# Nanobody substitutions against streptomycin 3''-adenylyltransferase

Target, streptomycin 3''-adenylyltransferase: MGDERNVLLTLARMWRTLVTGEFVSKDVAADWAAARLPAIQAAVLADARETYLRGGEEDWRNRQQELQLTVSSLHDCVLMNL

Starting nanobody, numbered sequentially along the chain: QVQLQESGGGSVQPGGSLTLSCAASGYTFSIYSIGWFRQAPGKENEGVAAIAISSGFATYADSVKGRFTISRDNAKDTVYLRMNSLKPEDTAIYYCASKDKRYLLRGRFDYWGQGTQVTVSS

Modelled complex:
Amino acid sequence: MGDERNVLLTLARMWRTLVTGEFVSKDVAADWAAARLPAIQAAVLADARETYLRGGEEDWRNRQQELQLTVSSLHDCVLMNL
Amino acid sequence: QVQLQESGGGSVQPGGSLTLSCAASGYTFSIYSIGWFRQAPGKENEGVAAIAISSGFATYADSVKGRFTISRDNAKDTVYLRMNSLKPEDTAIYYCASKDKRYLLRGRFDYWGQGTQVTVSS
């Protein structure tokens, strides 16, 4: 199943934790990470944060490329800080 | 398949500078990002910096921020790591590695170079 929101938010929290040493909520980590990403990827992460806070589901069917690029950027950021 | 060749390693004194190059060949169209990694004797391989080839988005390990700059020259299929203010703890074998845009969700770099030695000592 596409659990894309959880992947995005978990990677953002991993990155924040590795850089700052503080474990924060997924929405706080998403804000922190979005400020450090290119605009389109920041918007993907902001949308994931919004649905996390409000509930419901996002429709990623027409945004698969944006999603994959955002995940890969977050993963590179995590890898560089392990 | 992609092949990567590092160059530019050497010995410098503390405070010195080096620029490493990572020349890519083969099916370079497929490259999403190139990262630099390093391994010091007795230590785990660690990430240093990565750059997304199309966008130029770069990310750095905290230990090198402000001292190292990663850049790209897409016309030459080459990525550079400019290392300034070098310290003895930067001594390591430096590897470049590429992430294939067809496998972005694997969470790892697919092709690796042979490494180039950087030594920082007085």

Every structure and effect described here comes from computational prediction rather than measurement.

## CDR1 and CDR3 along the target helix

Q: Would the Y32Q+F109H candidate be a stronger or a weaker binder than its parent, the starting design?

A: Weaker, the prediction suggests. In the parent, CDR1's Tyr32 rests on target Leu69 and Ser72 and hydrogen bonds to Ser73, while CDR3's Phe109 lies against target Leu79. Both replacements are more polar and may cover the leucines less well, but the candidate has no reliable placement to confirm this. The parent stays.

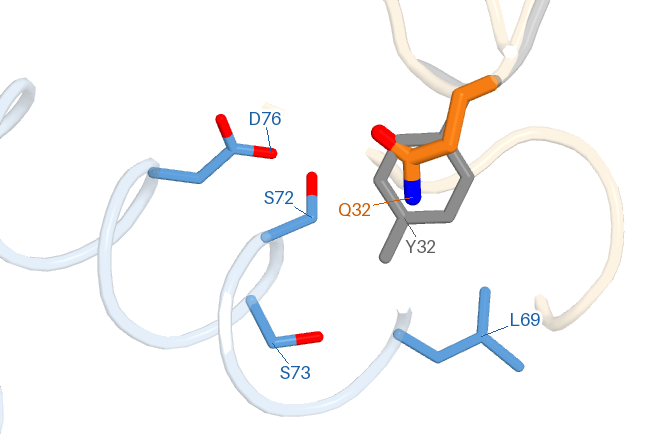
Y32Q overlaid on the parent's pose near target Leu69, Ser72, Ser73 and Asp76, with the old side chain gray, the new one orange and target residues blue. In every panel, a dashed line is a polar contact in that particular model; the discussion ignores those that don't recur across predictions.

Q: Is binding lost with Y32D?

A: No, it is predicted to improve, and this candidate becomes the parent. Asp32 gives up the tyrosine's packing and its bond to target Ser73, and instead hydrogen bonds to target Ser72. A short carboxylate is a good partner for a serine hydroxyl, which may explain why the ring is dispensable.

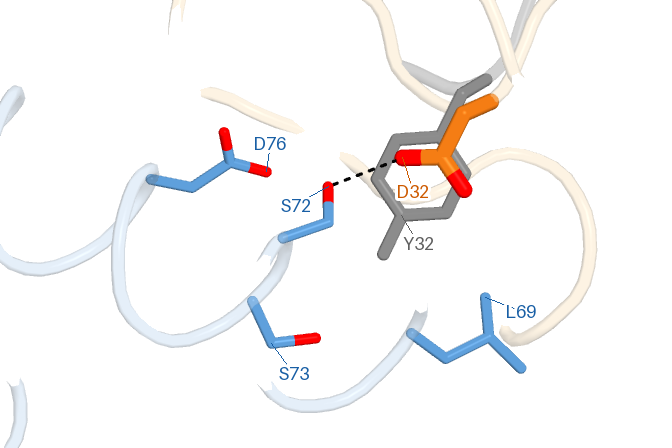
Y32D beside target Leu69, Ser72, Ser73 and Asp76.

Q: What does S33P+L104D do to predicted complex formation?

A: It strongly disfavours it, so the parent stands. Ser33 in CDR1 only grazes target Ser72 and Asp76, and Leu104 in CDR3 leans on target Gln68 and Ser72. The new complex cannot be modelled with confidence. Proline may distort CDR1, or aspartate may be a poor substitute for leucine's packing surface.

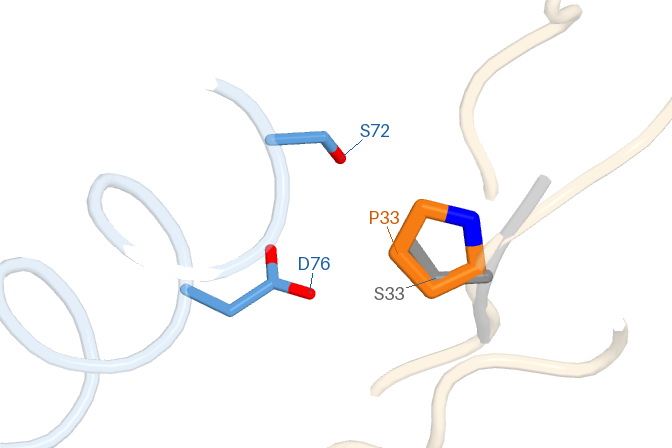
S33P overlaid on the parent's pose near target Ser72 and Asp76.

Q: Will K99N+F109Y let the binder engage the target more strongly?

A: No, far less strongly in the prediction, and neither substitution is kept. CDR3's Lys99 forms a salt bridge with target Asp76 and hydrogen bonds to both the backbone and side chain of Ser72. Asparagine lacks that charge and reach, while Tyr109 adds a hydroxyl to the ring that meets target Leu79. With no dependable pose, the lysine is only the likelier suspect.

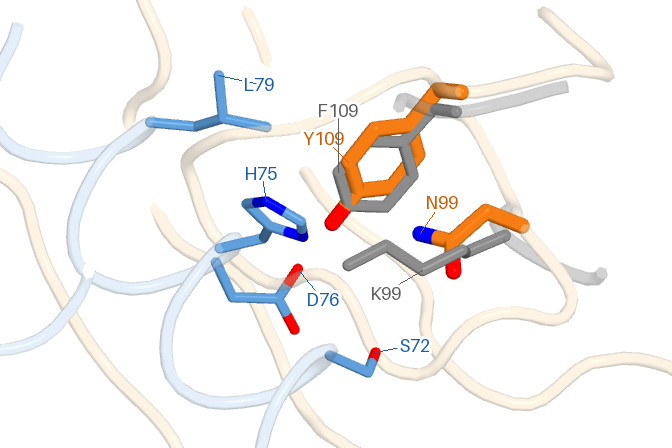
K99N+F109Y overlaid on the parent's pose near target Ser72, His75, Asp76 and Leu79.

Q: Any binding penalty from S33K+G107K?

A: Yes, a large predicted penalty, and the parent is retained. Both positions previously made only glancing contact. Lys33 now packs and forms a salt bridge with target Asp76, and CDR3's Lys107 lies against target His75.

Other contacts shift too. Binder Phe57 gains target Arg36, and binder Asp62 and Leu104 gain backbone hydrogen bonds to target Asn81 and Ser72. However, Asp32 loses its bond to target Ser72, binder Ala50 leaves target Asp76, and Phe57 leaves target Ser73. The long lysines may unsettle the fit by more than a new salt bridge can repay.

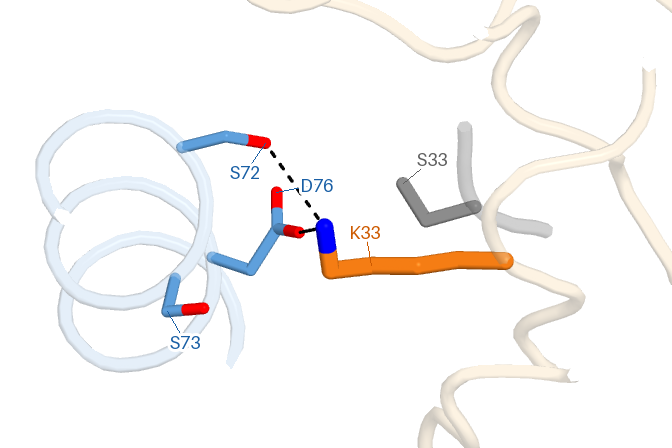
S33K beside target Ser72, Ser73 and Asp76.

## CDR2 and the flanking loops

Q: Would F57Y make a stronger or a weaker binder?

A: Much weaker, by prediction, so Phe57 stays. This CDR2 ring sits between the target's loop residues Leu37 and Pro38 and its helix residues Ser73 and Cys77. Tyrosine keeps all four contacts and adds a hydrogen bond to the backbone of target Arg36, while binder Leu104 slips off target Ser72. The hydroxyl may shift the binder slightly, but the contacts do not explain so large a drop.

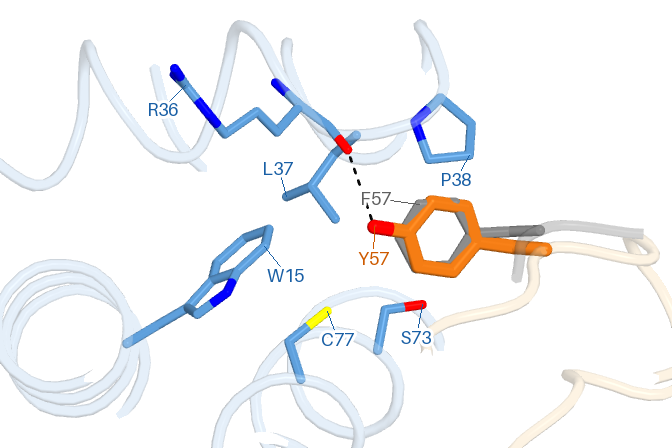
F57Y among target Arg36, Leu37, Pro38, Ser73 and Cys77.

Q: Is binding lost with D32Y+L104I?

A: Yes, predicted binding declines, and the parent is unchanged. The restored Tyr32 packs on target Leu69 and Ser72 but lacks the aspartate's hydrogen bond to Ser72. Ile104 touches target Gln68 and Ser72 just as leucine does. Since Y32D helps on its own, its reversal is the probable cause.

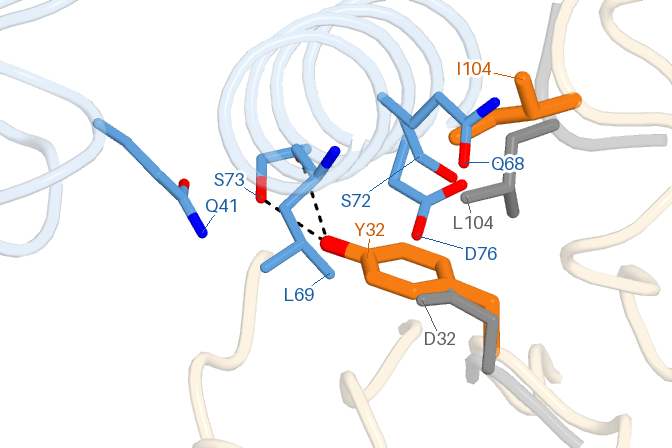
D32Y+L104I beside target Gln68, Leu69, Ser72 and Ser73.

Q: Predict the outcome of A50Y+L104I on complex formation.

A: It is predicted to be strongly disfavoured, and the candidate is dropped. Ala50 in CDR2 fits against target Asp76 and Met80, and Leu104 against target Gln68 and Ser72. No trustworthy pose emerges. Isoleucine is a conservative change, so a bulky ring in a methyl group's space seems the greater problem.

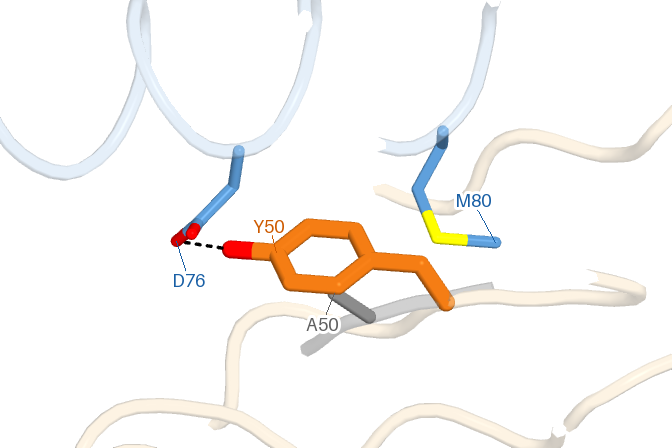
A50Y beside target Asp76 and Met80.

## CDR3 and the surface around target His75

Q: Will L104S+G107T let the binder engage the target more strongly?

A: No, about as strongly in the model, so the parent remains. Ser104 loses the leucine's hold on target Gln68 and Ser72, but binder Arg106 takes over both contacts. Thr107 packs against target His75 and forms a backbone hydrogen bond with it, where glycine only brushed it. CDR3 appears able to redistribute its contacts, with gains offsetting losses.

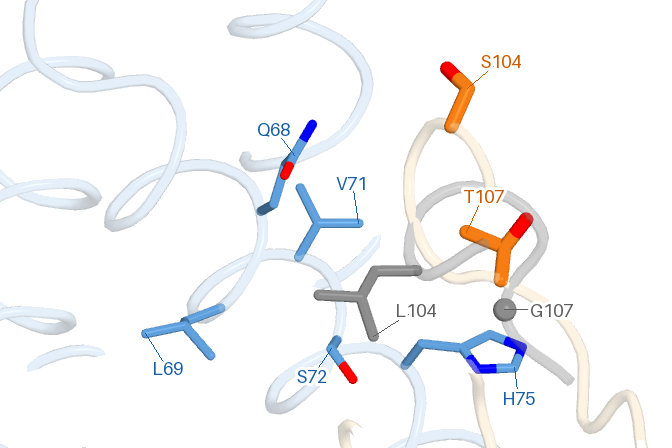
L104S+G107T beside target Gln68, Ser72 and His75.

Q: Any binding penalty from L105R?

A: Yes, the computed penalty is large, and Leu105 is kept. This CDR3 leucine has no steady target contact in the parent, although it touches target Val71 in the starting design. The arginine candidate cannot be placed reliably, so contacts offer no explanation. A charged group may suit that nonpolar neighbourhood poorly, or it may alter the loop's shape.

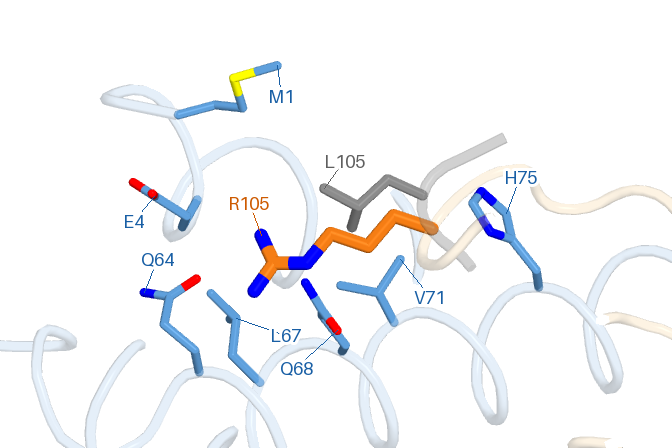
L105R overlaid on the parent's pose near target Leu67, Gln68, Val71 and His75.

Q: Would K99Y+L104S make a stronger or a weaker binder?

A: Much weaker, the model suggests, and the parent stands. The pose is uncertain, but tyrosine cannot reproduce Lys99's salt bridge with target Asp76 and is unlikely to match its bonds to Ser72. Serine also removes the leucine that rests on target Gln68 and Ser72. Because L104S is tolerated alongside G107T, suspicion again falls on losing the lysine.

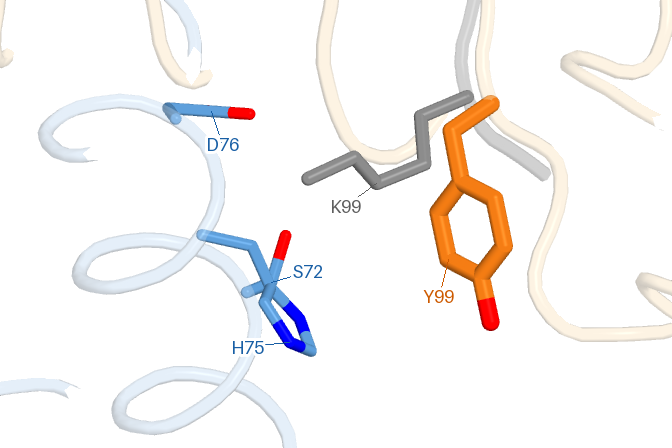
K99Y overlaid on the parent's pose near target Ser72, His75 and Asp76.

Q: Is binding lost with A50K+G107A?

A: Yes, predicted binding falls sharply, and neither substitution is carried forward. Ala50 nestles against target Asp76 and Met80, while Gly107 skims target His75. The candidate has no convincing pose. Lysine could in principle pair with Asp76, but probably lacks room here. Position 107 accepts threonine in another candidate, making alanine the less likely cause.

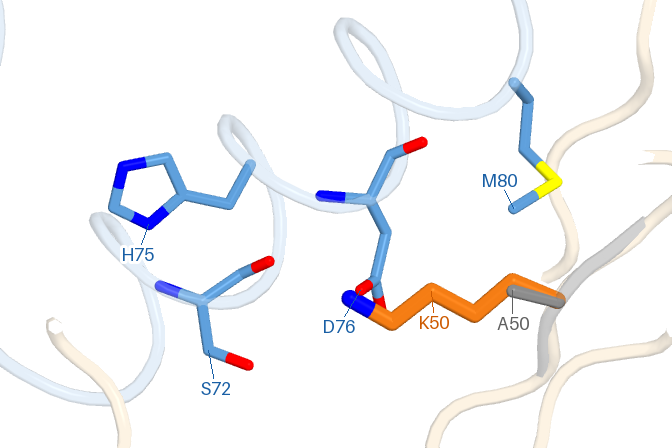
A50K overlaid on the parent's pose near target Ser72, His75, Asp76 and Met80.

Q: How does S30N+L104I affect predicted complex formation?

A: It favours it, and this candidate becomes the parent. Neither serine nor asparagine at CDR1 position 30 makes steady target contact, and Ile104 keeps the leucine's partners, target Gln68 and Ser72. The contacts leave the gain unexplained. Subtle changes in loop shape or packing are possible, and neither substitution can take the credit alone.

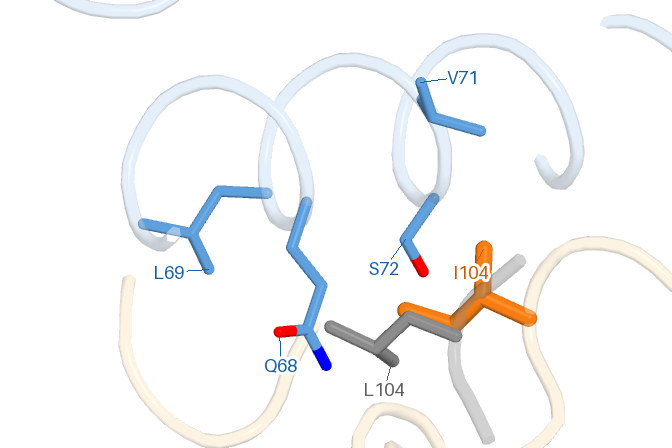
L104I beside target Gln68, Leu69, Val71 and Ser72.

## CDR2 from target Gln41 to Met80

Q: Will S55R+R108A let the binder engage the target more strongly?

A: No, it is expected to bind far less strongly, so the parent is retained. Ser55 in CDR2 lightly touches target Gln41, and Arg108 in CDR3 lightly touches target His75. These slight contacts do not account for the result, and the new pose is unreliable. Arg55 might crowd the edge of the interface, or Arg108 might be needed to support its loop.

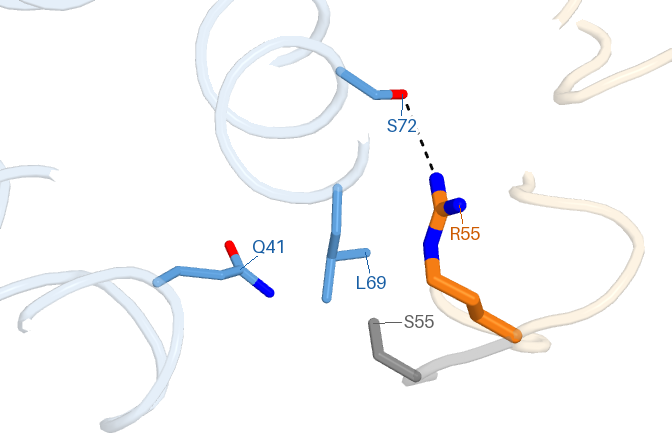
S55R near target Gln41, Leu69 and Ser72.

Q: Any binding penalty from A50L?

A: Yes, a large one in the prediction, and Ala50 stays. Leucine still meets target Asp76 and Met80, but binder Thr59 loses contact with Asp76 and binder Lys99 loses both hydrogen bonds to target Ser72. The extra bulk seems to wedge the surfaces apart. This single substitution supports the idea that tyrosine and lysine are also too large here.

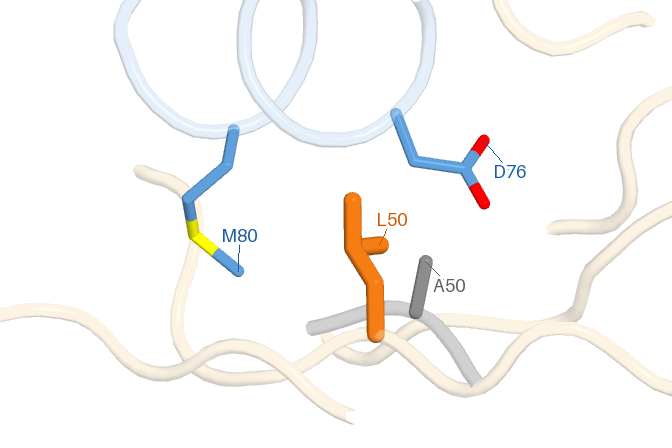
A50L beside target Asp76 and Met80.

Q: Would F57A+F109K make a stronger or a weaker binder?

A: Far weaker, according to the prediction, and the parent remains. Alanine removes the ring that spans target Leu37, Pro38, Ser73 and Cys77, and lysine replaces the one on target Leu79 with a charged chain. No reliable pose is found. Losing two hydrophobic contacts is a plausible cause, though their shares cannot be separated.

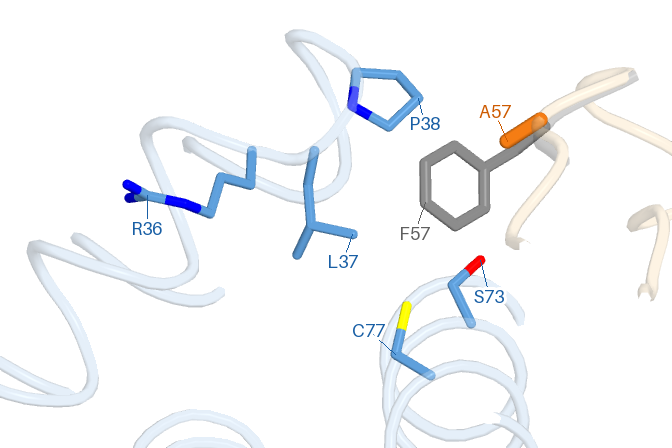
F57A overlaid on the parent's pose near target Leu37, Pro38, Ser73 and Cys77.

Q: Is binding lost with T59V?

A: Yes, modelled binding declines, so Thr59 is kept. Both residues at this CDR2 position pack on target Asp76, Cys77 and Met80, so the contacts do not show why. Valine has nearly the same shape but a methyl in place of the hydroxyl, which may be less comfortable beside the charged Asp76.

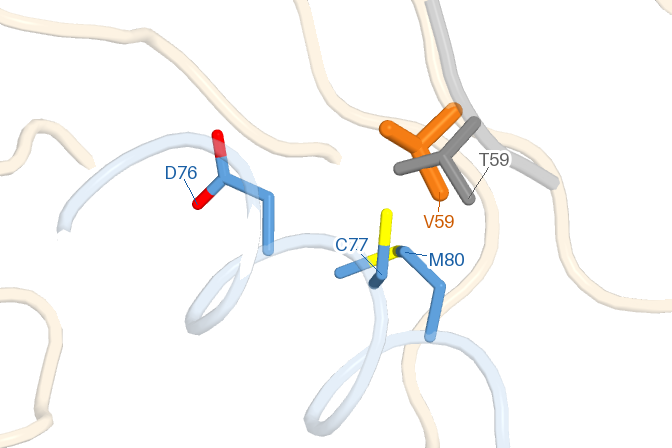
T59V beside target Asp76, Cys77 and Met80.

## The loops facing target Gln68 and its surroundings

Q: Predict the outcome of S33T+I104R on complex formation.

A: Complex formation is predicted to be favoured, and this candidate becomes the parent. Thr33 keeps the hydrogen bond that Ser33 now makes to target Asp76. Arg104 retains target Gln68 and Ser72 and also reaches Leu69, as a long, flexible side chain can.

Binder Leu105 gains packing on target Gln68 and Val71 and a backbone hydrogen bond to His75, while binder Lys99 and Gly107 lose their hydrogen bonds to that histidine. Broader CDR3 contact may explain the gain, but the two substitutions are not tested separately.

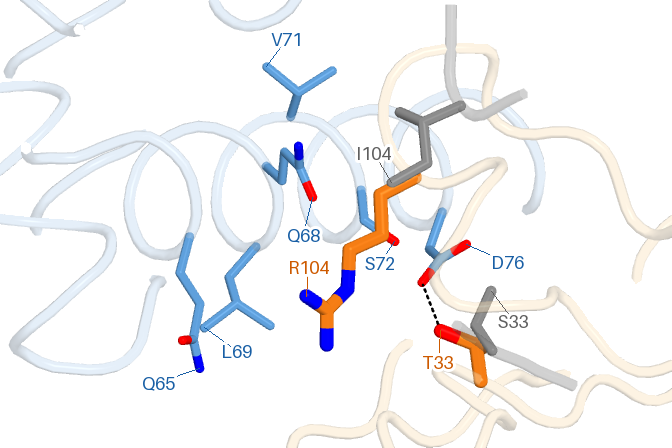
S33T+I104R beside target Gln68, Leu69, Ser72 and Asp76.

Q: Will S55N+K101R let the binder engage the target more strongly?

A: No, predicted binding is about the same, and the parent stays. Ser55 in CDR2 now grazes target Pro38, and asparagine adds only a faint touch on Gln41. At CDR3 position 101, lysine and arginine alike just brush target Gln68. Conservative changes at the rim apparently matter little here.

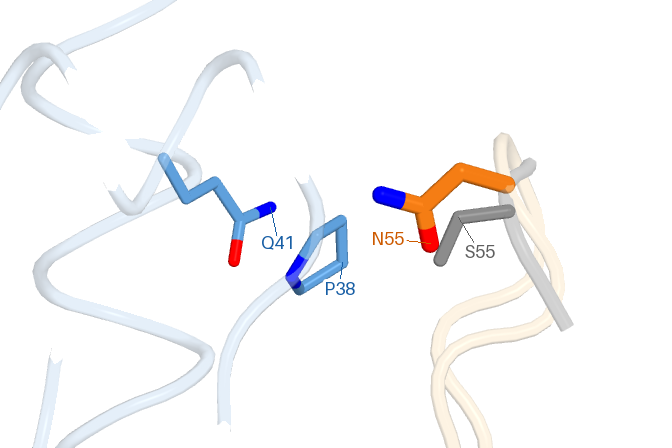
S55N near target Pro38 and Gln41.

## What this target wants from a binder

The best design carries S30N+Y32D+S33T+L104R. It has a confidently modelled interface and is predicted to bind far better than the starting nanobody.

Final sequence: QVQLQESGGGSVQPGGSLTLSCAASGYTFNIDTIGWFRQAPGKENEGVAAIAISSGFATYADSVKGRFTISRDNAKDTVYLRMNSLKPEDTAIYYCASKDKRYRLRGRFDYWGQGTQVTVSS

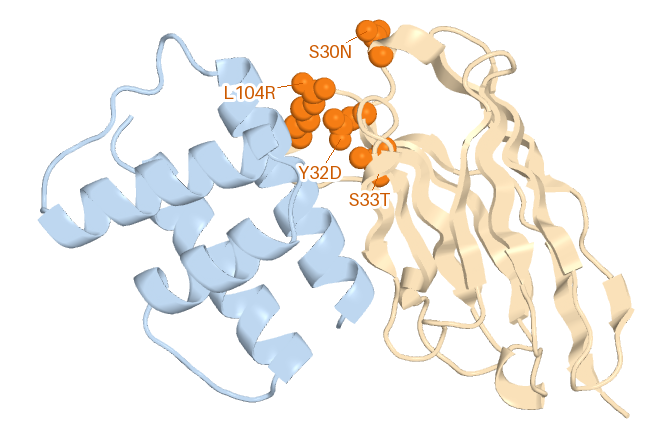
The final complex, with the target pale blue, the binder pale orange and side chains that differ from the start as orange spheres.

The predictions favour a polar centre built around target Ser72 and Asp76. Binder Lys99 supplies a long, positive side chain that reaches both. A short acceptor, Asp32, bonds to Ser72 despite lying near the like charge of Asp76, and a small hydroxyl residue at position 33 bonds to Asp76.

Around that centre they favour close packing. On the binder, Phe57 covers target Leu37, Pro38, Ser73 and Cys77, while Phe109 and framework Phe37 meet target Leu79. Phe37, a small Ala50 and a hydroxyl-bearing Thr59 surround target Met80. Binder position 104 is more adaptable, with arginine spanning target Gln68, Leu69 and Ser72 in the best design, while position 105 favours leucine over arginine beside target Val71.

The clearest things to avoid are bulk at binder position 50, a hydroxyl on Phe57 and a charge like arginine's at 105, followed by valine at 59. Replacing Lys99 or Phe109, or putting proline or lysine at 33, also looks unfavourable, though that evidence comes only from paired substitutions. In these predictions, an extra hydrogen bond or salt bridge does not by itself make a better binder, especially when existing contacts are disturbed.